Researcher: The target is 2-amino-4-hydroxy-6-hydroxymethyldihydropteridine pyrophosphokinase from Rhodobacterales, and the binder is an 87-residue minibinder.

Target sequence: MAVSRFWRSPAYPPGSGPDYVNAAAVVRTALGPEDTLAALHRIEATLGRTRTGGRWQARGIDLDLLAMGDLVLPDAATQDQWRALPPEQQVQATPGTLILPHPRLQDRGFVLAPLAEVAPSWRHPRTGRTVSQMLAALDPAALDGMAPLG

Starting binder sequence: MREYLLTITFDYPEDEDDEEPFISEETALSLLLSALGPDDEEERAAIRDIIRIVYLIGYAAYLLYREKNGGRRFDPPRSLPFRFRRR

Predicted structure:
């Protein structure tokens, strides 16, 4: 198991909300991809609950499954199709099935910067690019306002 | 066994009232594992590792916010187009 540094990242568009903390991790499991996603969703739901009558409130947390080994789900053509969607269509579309690797990982500085600290050599099974190569190919604007916290 | 890659995202901590909640990592693991009810040791182990990562990140972010008390808050909303909100 490996965990990146913590990174502070801005909300998009600028000024639209509070900053975030991002990290990336590499974890090992014997679970299949659907069971892994279900476990992540259960953790999100449990940690997202607000304690009744308490003086503190649970903060929301998002756990995004990026990849499992070299798996391509549901199949290569569908994964390619979702990965190629223009940004405006992404807002309007929700996949009905698990898409792996995550179809946006190659576009997100808040994913790639921390991920490069723990899995720089992981190679995207559809594009053949490593995490390091994808990070180097990002528009510098995708990293604007990002800073490690420790 | 297979490796998976994940991202973890949460709000940068805001101001807190004069009392902060405190739960040790061990207590948080015990409560969450009990509440989630995993059926076998492999599922338990995977959930345990994820919970430890999430706890450490949340606690560290809270400590960093405490050091920076007086930093400017931004009102929500949460990040809109850069995350899928559904899987």
């Amino acid at each position: 198991m490996a965990v990146s540094r913590f990174w502070r990242s801005p909300a998009y568009p600028p000024g639209s909300g509070p900053d975030y903390v991002n990290a990336a991790a590499v974890v090992r499991t014997a679970l299949g991809p659907e069971d892994t996603l279900a476990a992540l969703h259960r953790i999100e739901a449990t940690l997202g609950r607000t304690r009744t009558g308490g003086r503190w409130q649970a903060r929301g947390i998002d756990l995004d499954l990026l990849a499992m080994g070299d798996l391509v789900l549901p199949d290569a053509a569908t994964q390619d199709q979702w990965r190629a969607l223009p940004p405006e269509q992404q807002v309007q579309a929700t996949p009905g099935t698990l898409i792996l690797p995550h179809p946006r990982l190659q576009d997100r500085g808040f994913v790639l910067a921390p991920l490069a600290e723990v899995a720089p050599s992981w190679r995207h099974p559809r594009t053949g690019r490593t995490v390091s190569q994808m990070l180097a190919a990002l528009d510098p604007a995708a990293l604007d306002g990002m800073a490690p916290l420790g | 066994m297979r490796e998976y890659l994940l991202t973890i995202t949460f709000d940068y901590p805001e101001d807190e009232d004069d009392e902060e909640p405190f739960i040790s990592e061990e207590t948080a693991l015990s409560l969450l594992l009990s509440a989630l009810g995993p059926d076998d040791e492999e599922e338990r182990a995977a959930i345990r590792d994820i919970i430890r990562i999430v706890y450490l990140i949340g606690y560290a972010a809270y400590l960093l916010y405490r050091e920076k008390n007086g930093g400017r808050r931004f009102d929500p909303p949460r990040s809109l187009p850069f995350r899928f909100r559904r899987r």

Every structure and binding effect discussed here is a computer prediction; nothing has been measured.

Researcher: The first step is R78S, in a loop near the binder's C-terminus. What does it do?

Modeller: The predicted effect is neutral, so the starting design stays as the baseline. Neither R78 nor S78 holds a steady contact with the target. The pose shifts somewhat, but swapping a large charged side chain for a small polar one probably matters little where nothing is touched.

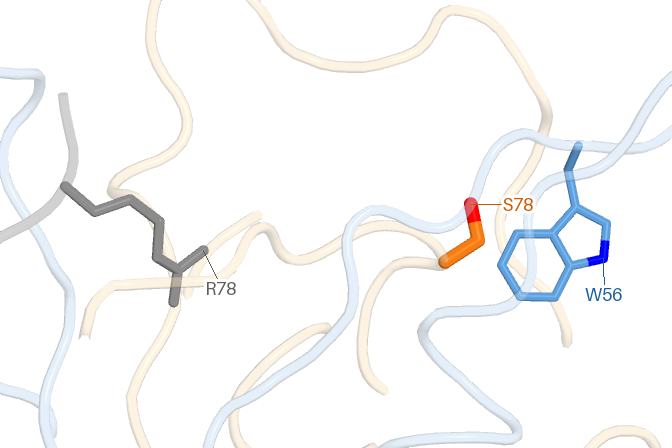
Binder mutation R78S, with the old binder laid onto the new pose: old side chain gray, new one orange, and target residue W56 blue. The close-ups each come from a single predicted structure, whose polar contacts are dashed; the text follows the consensus of the predictions, so the two can differ.

Researcher: Next is P21A, in the loop before helix 1. Does it change the ranking?

Modeller: It ranks better and becomes the new baseline. P21 packs against the target's W56, whereas A21 touches nothing steadily. Losing a contact doesn't explain a gain, so the reason stays open; the model simply doesn't need that proline.

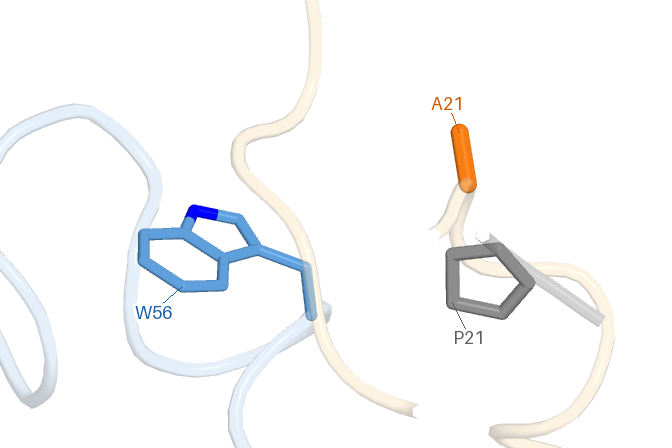
Binder mutation P21A beside target residue W56.

Researcher: Now two mutations in strand 1 together, Y4H and I8L. How does the pair fare?

Modeller: Computed binding goes down sharply, and the baseline stays. In the baseline, Y4 lies against the target's V27, T29, T36, L65 and M68, while I8 packs on L63. Each also forms a backbone pair, with V27 and A23 respectively. The new pose is too uncertain to read contacts from. Histidine is smaller and more polar than tyrosine, which may suit this largely nonpolar patch less well, but the pair can't be separated.

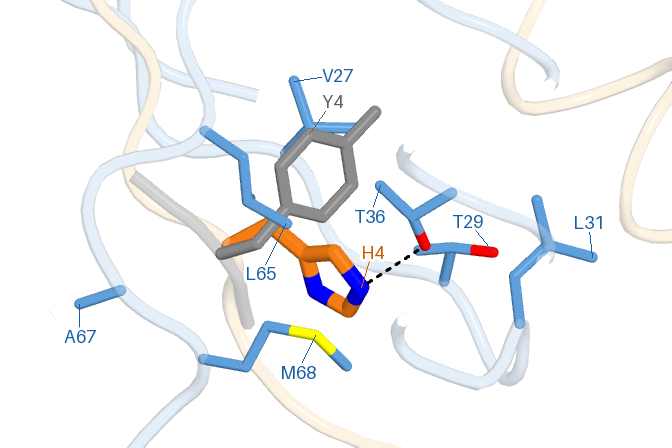
Binder mutation Y4H, with target residues V27, T29, T36, L65 and M68 among those drawn.

Researcher: What about T7R in strand 1 with L36Q in helix 1?

Modeller: The pair ranks level with the baseline, which is kept. R7 gains a salt bridge with the target's D64 and a hydrogen bond to N22, and it keeps the backbone pairing with D64. It gives up T7's contact with V111, though. L36 only grazes the target's R42, and Q36 loses even that. Perhaps the new charge pairing is offset by losses elsewhere, such as L6 moving off A25.

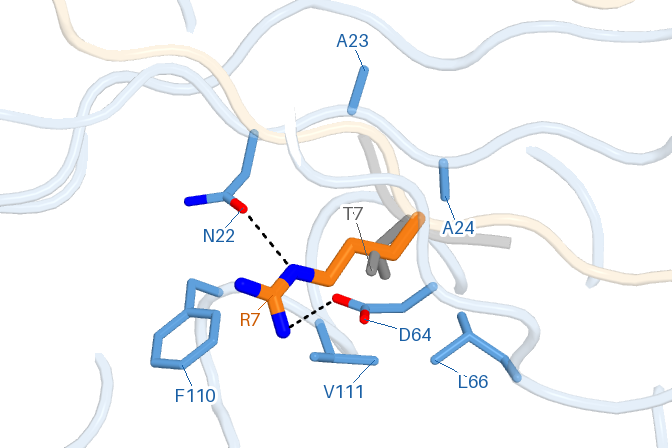
Binder mutation T7R, with target residues N22, D64, L66, F110 and V111 among those drawn.

Researcher: The next step is V54D, in the middle of helix 2. Better or worse?

Modeller: It's a poorer predicted binder, so the baseline holds. V54 packs on the target's I61; D54 sits against L47 instead. Both neighbours are nonpolar, and a negative charge probably gains little from either. Nearby contacts also rearrange, with I53 leaving V3 and I57 leaving A23.

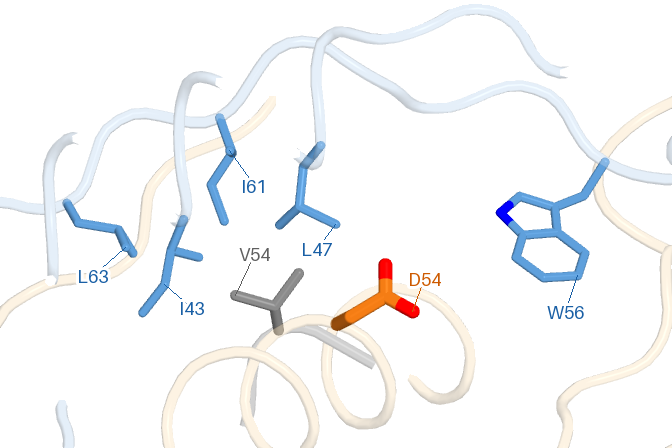
Binder mutation V54D, with target residues I43, L47, W56, I61 and L63.

Researcher: Then M1L at the N-terminus, together with I51F in helix 2?

Modeller: The modelled interface deteriorates, and the baseline is unchanged. L1 keeps all of M1's contacts, with the target's R28, T29 and A30. F51 even packs on L47, where I51 makes only a weak touch. E42 does lose its contact with A30, but the contacts as a whole don't account for the drop, and neither mutation can be singled out.

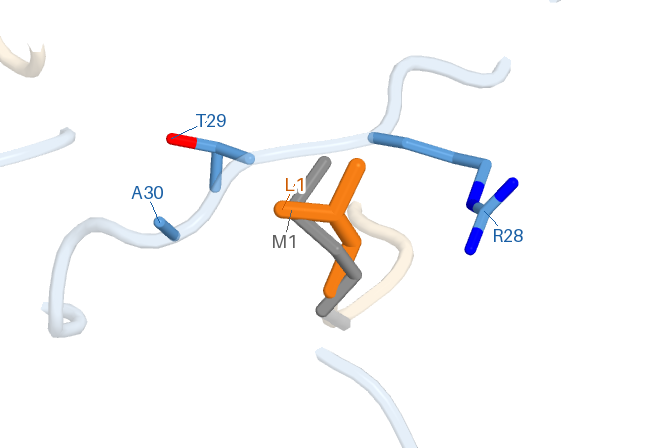
Binder mutation M1L beside target residues R28, T29 and A30.

Researcher: R2N comes next, at the start of strand 1. What happens there?

Modeller: Computed binding goes down, so R2 remains in the baseline. N2 keeps the backbone pairing with the target's T29 and adds a side-chain hydrogen bond to the backbone of L31. It still reaches M68 but loses L71. Asparagine is much shorter than arginine, so the lost packing may outweigh the new bond.

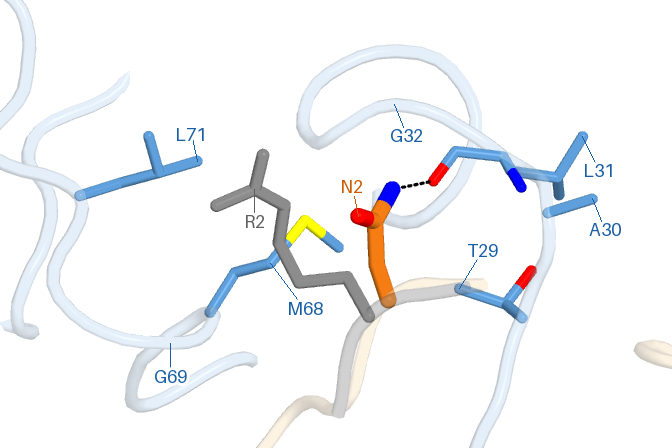
Binder mutation R2N, with target residues T29, L31, M68 and L71 among those drawn.

Researcher: Does the picture change when R2N is joined by R83P, in the C-terminal loop?

Modeller: No, the predicted effect is negative again, and the baseline stays. N2 makes the same trade as before, gaining the bond to the target's L31 and losing L71. Position 83 has no steady contact with either residue. The shorter side chain at position 2 is therefore the likelier cause, though the proline's share isn't isolated.

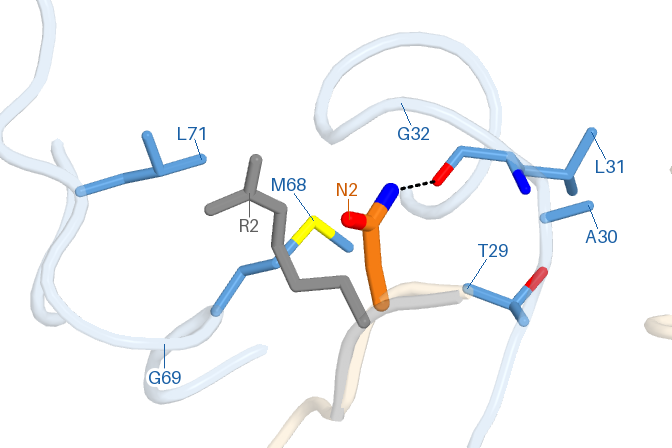
Binder mutation R2N in the variant that also carries R83P, with target residues T29, L31, M68 and L71 among those drawn.

Researcher: Now L5Y in strand 1, paired with A28G in helix 1?

Modeller: This one ranks worse than the baseline, which carries on unchanged. Y5 keeps the backbone bonds with the target's L66 and A67 and gains A119, but its side chain no longer packs on L66. A28 barely meets L47, and G28 doesn't meet it at all. Tyrosine's bulk may fit less well here, yet glycine can also loosen a helix, so the blame can't be assigned.

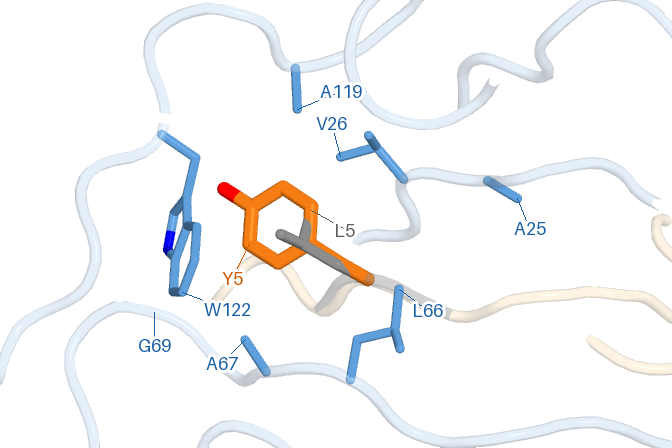
Binder mutation L5Y, with target residues V26, L66, A67, A119 and W122 among those drawn.

Researcher: And L6K in strand 1 with V54Y in helix 2?

Modeller: Computed binding falls a long way, and the baseline stays. L6 packs on the target's A25 and pairs with its backbone, while V54 sits on I61. No contacts can be trusted in the new model. A lysine's charge is probably a poor match for nonpolar surroundings, but V54Y may contribute too.

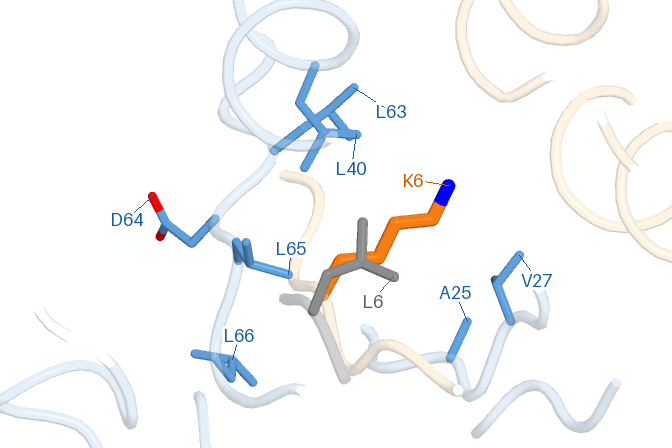
Binder mutation L6K, with target residues A25, V27, L40, L63 and L65 among those drawn.

Researcher: The next step is E3I alone, again in strand 1. How does it rank?

Modeller: Much worse, so E3 stays in the baseline. E3 packs on the target's V26 and R28 and forms a backbone pair with G69. With I3, the pose is too unsure to interpret. One plausible reason is that isoleucine removes a negative charge close to the positive R28.

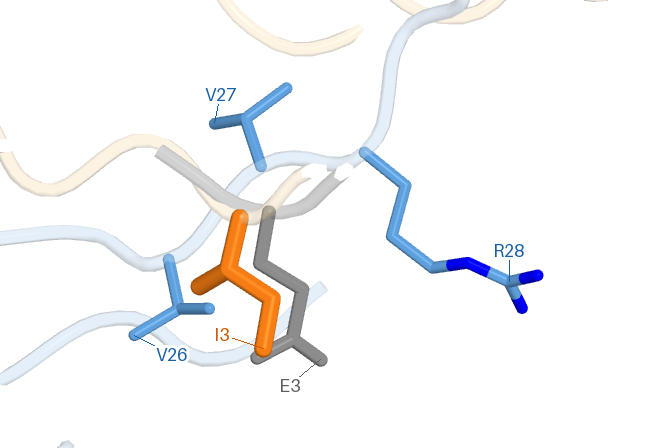
Binder mutation E3I beside target residues V26, V27 and R28.

Researcher: What if position 3 becomes positive, with E3R, and helix 2 takes E43D as well?

Modeller: The predicted effect is strongly negative, and the baseline is kept. E3R would put a positive charge near the target's R28, where repulsion is likely. E43 forms a salt bridge with R42, which the shorter aspartate may reach less easily. The model again offers no dependable pose, so the two contributions stay entangled.

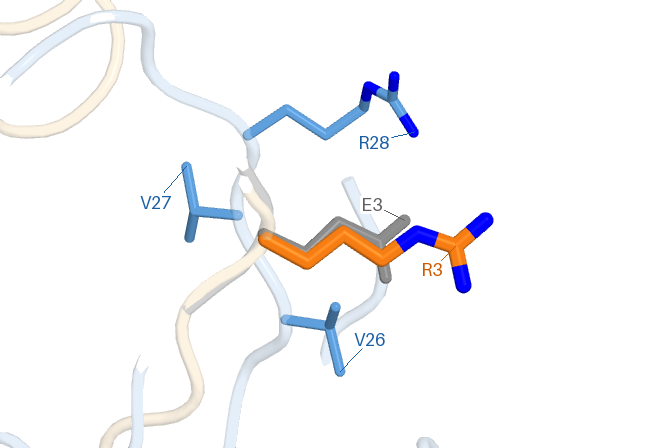
Binder mutation E3R beside target residues V26, V27 and R28.

Researcher: Next, L5R in strand 1 with D11Q in the loop that follows it?

Modeller: The modelled interface improves, and this pair joins P21A in the new baseline. R5 keeps the backbone bonds with the target's L66 and A67 and the packing on L115 and W122, but gives up side-chain contact with V26, L66 and A67. D11 barely touches the target; Q11 packs on P18 and Y20, and its side chain hydrogen-bonds to the backbone of P18. That new polar contact may help, but the pose also shifts and the two mutations aren't separated.

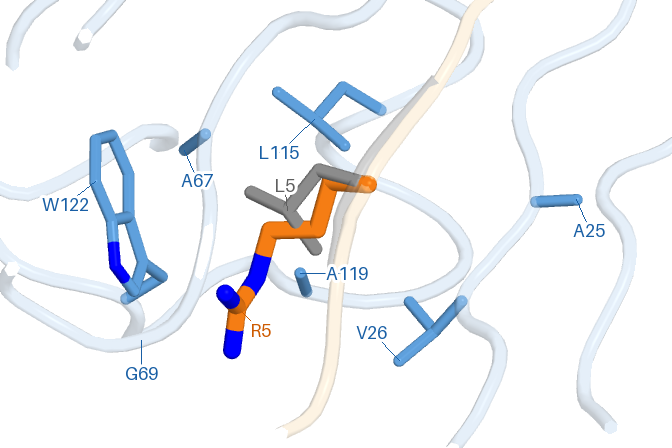
Binder mutation L5R, with target residues V26, A67, L115, A119 and W122 among those drawn.

Researcher: On that baseline, what do Y4L in strand 1 and I50V in helix 2 do?

Modeller: They make a far poorer predicted binder, so the baseline stands. L4 keeps the backbone pairing with the target's V27 and still packs on V27, T29 and L65, but loses T36, L40 and M68. V50 keeps I50's contact with I43. Leucine is smaller than tyrosine and covers less of the patch, which may be much of the problem, though I50V isn't ruled out.

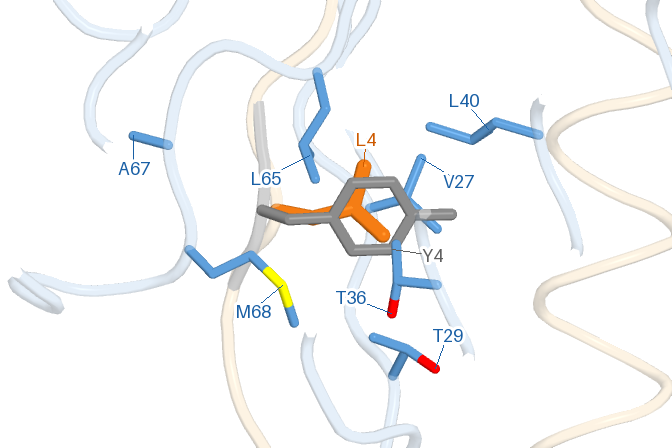
Binder mutation Y4L, with target residues V27, T29, T36, L40, L65 and M68 among those drawn.

Researcher: F84Y, in the C-terminal loop?

Modeller: There's no real change in rank, and the baseline remains. F84 has no steady contact, and Y84 only brushes the target's V3. One added hydroxyl at the edge of the interface probably has little to act on.

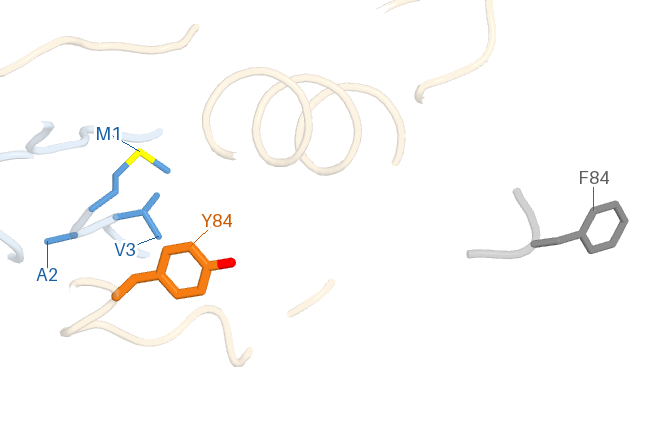
Binder mutation F84Y, with the old binder laid onto the new pose, beside target residues M1, A2 and V3.

Researcher: And I50L with I53L, both in helix 2?

Modeller: Computed binding goes up, and the pair enters the baseline. L50 keeps the target's I43 and adds L63; L53 keeps M1 and V3 and adds F6. Leucine is as nonpolar as isoleucine but shaped differently, which may let it reach these extra nonpolar neighbours. The two aren't tested apart.

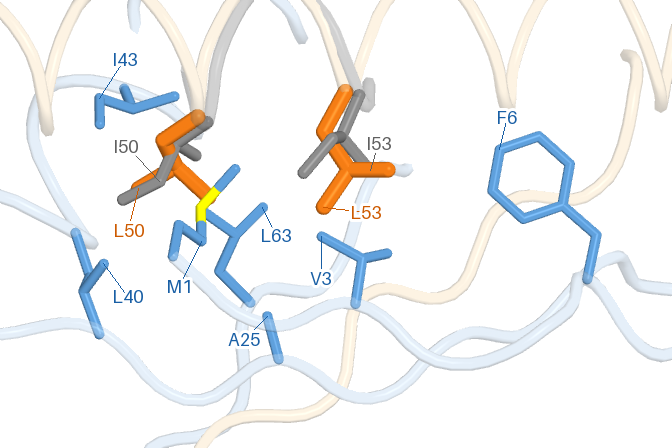
Binder mutations I50L and I53L, with target residues M1, V3, F6, I43 and L63 among those drawn.

Researcher: Which design is best overall?

Modeller: The last one, carrying P21A, L5R, D11Q, I50L and I53L. It ranks far better than the start, and the model is confident in its interface.

Final binder sequence: MREYRLTITFQYPEDEDDEEAFISEETALSLLLSALGPDDEEERAAIRDLIRLVYLIGYAAYLLYREKNGGRRFDPPRSLPFRFRRR

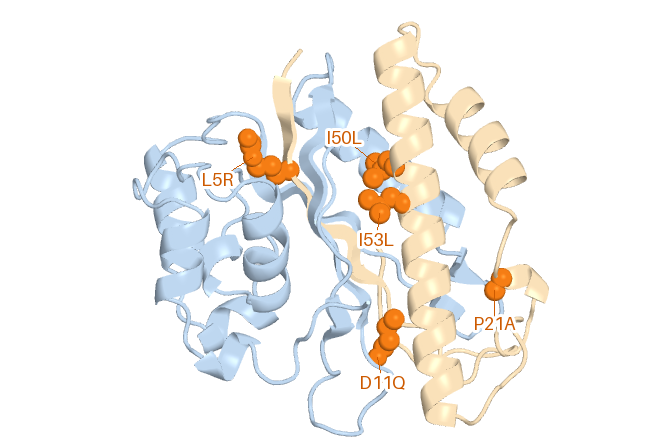
The whole final complex, with the target pale blue, the binder pale orange, and side chains that differ from the start shown as orange spheres.

Researcher: So what does this target want from a binder?

Modeller: The predictions favor a binder strand whose backbone pairs with the target, here from R2 to F10, with side chains chosen position by position. Position 4 wants a large aromatic: Y4 covers V27, T36, L40, L65 and M68, and both replacements rank far worse, though each came with a second mutation. Position 3 favors glutamate, since isoleucine alone does badly and arginine does no better in a pair. Position 2 favors a long side chain like arginine over asparagine. Position 5 tolerates arginine alongside Q11, while tyrosine does poorly alongside A28G.

On helix 2, the predictions favor nonpolar side chains facing the target's M1, V3, F6, I43, L47, I61 and L63. Leucines at 50 and 53 suit it as a pair, and V54 is better left alone than made aspartate. Acidic residues also have a place near the target's arginines: in the final model E42 pairs with R28, E16 with R59 and D18 with R51.

What to avoid is charge against the nonpolar patches, probably including lysine at position 6, and shrinking Y4. Changes at 78 and 84, which hardly meet the target, offer little. Contact counting has limits too: P21A gives up a contact and still ranks better.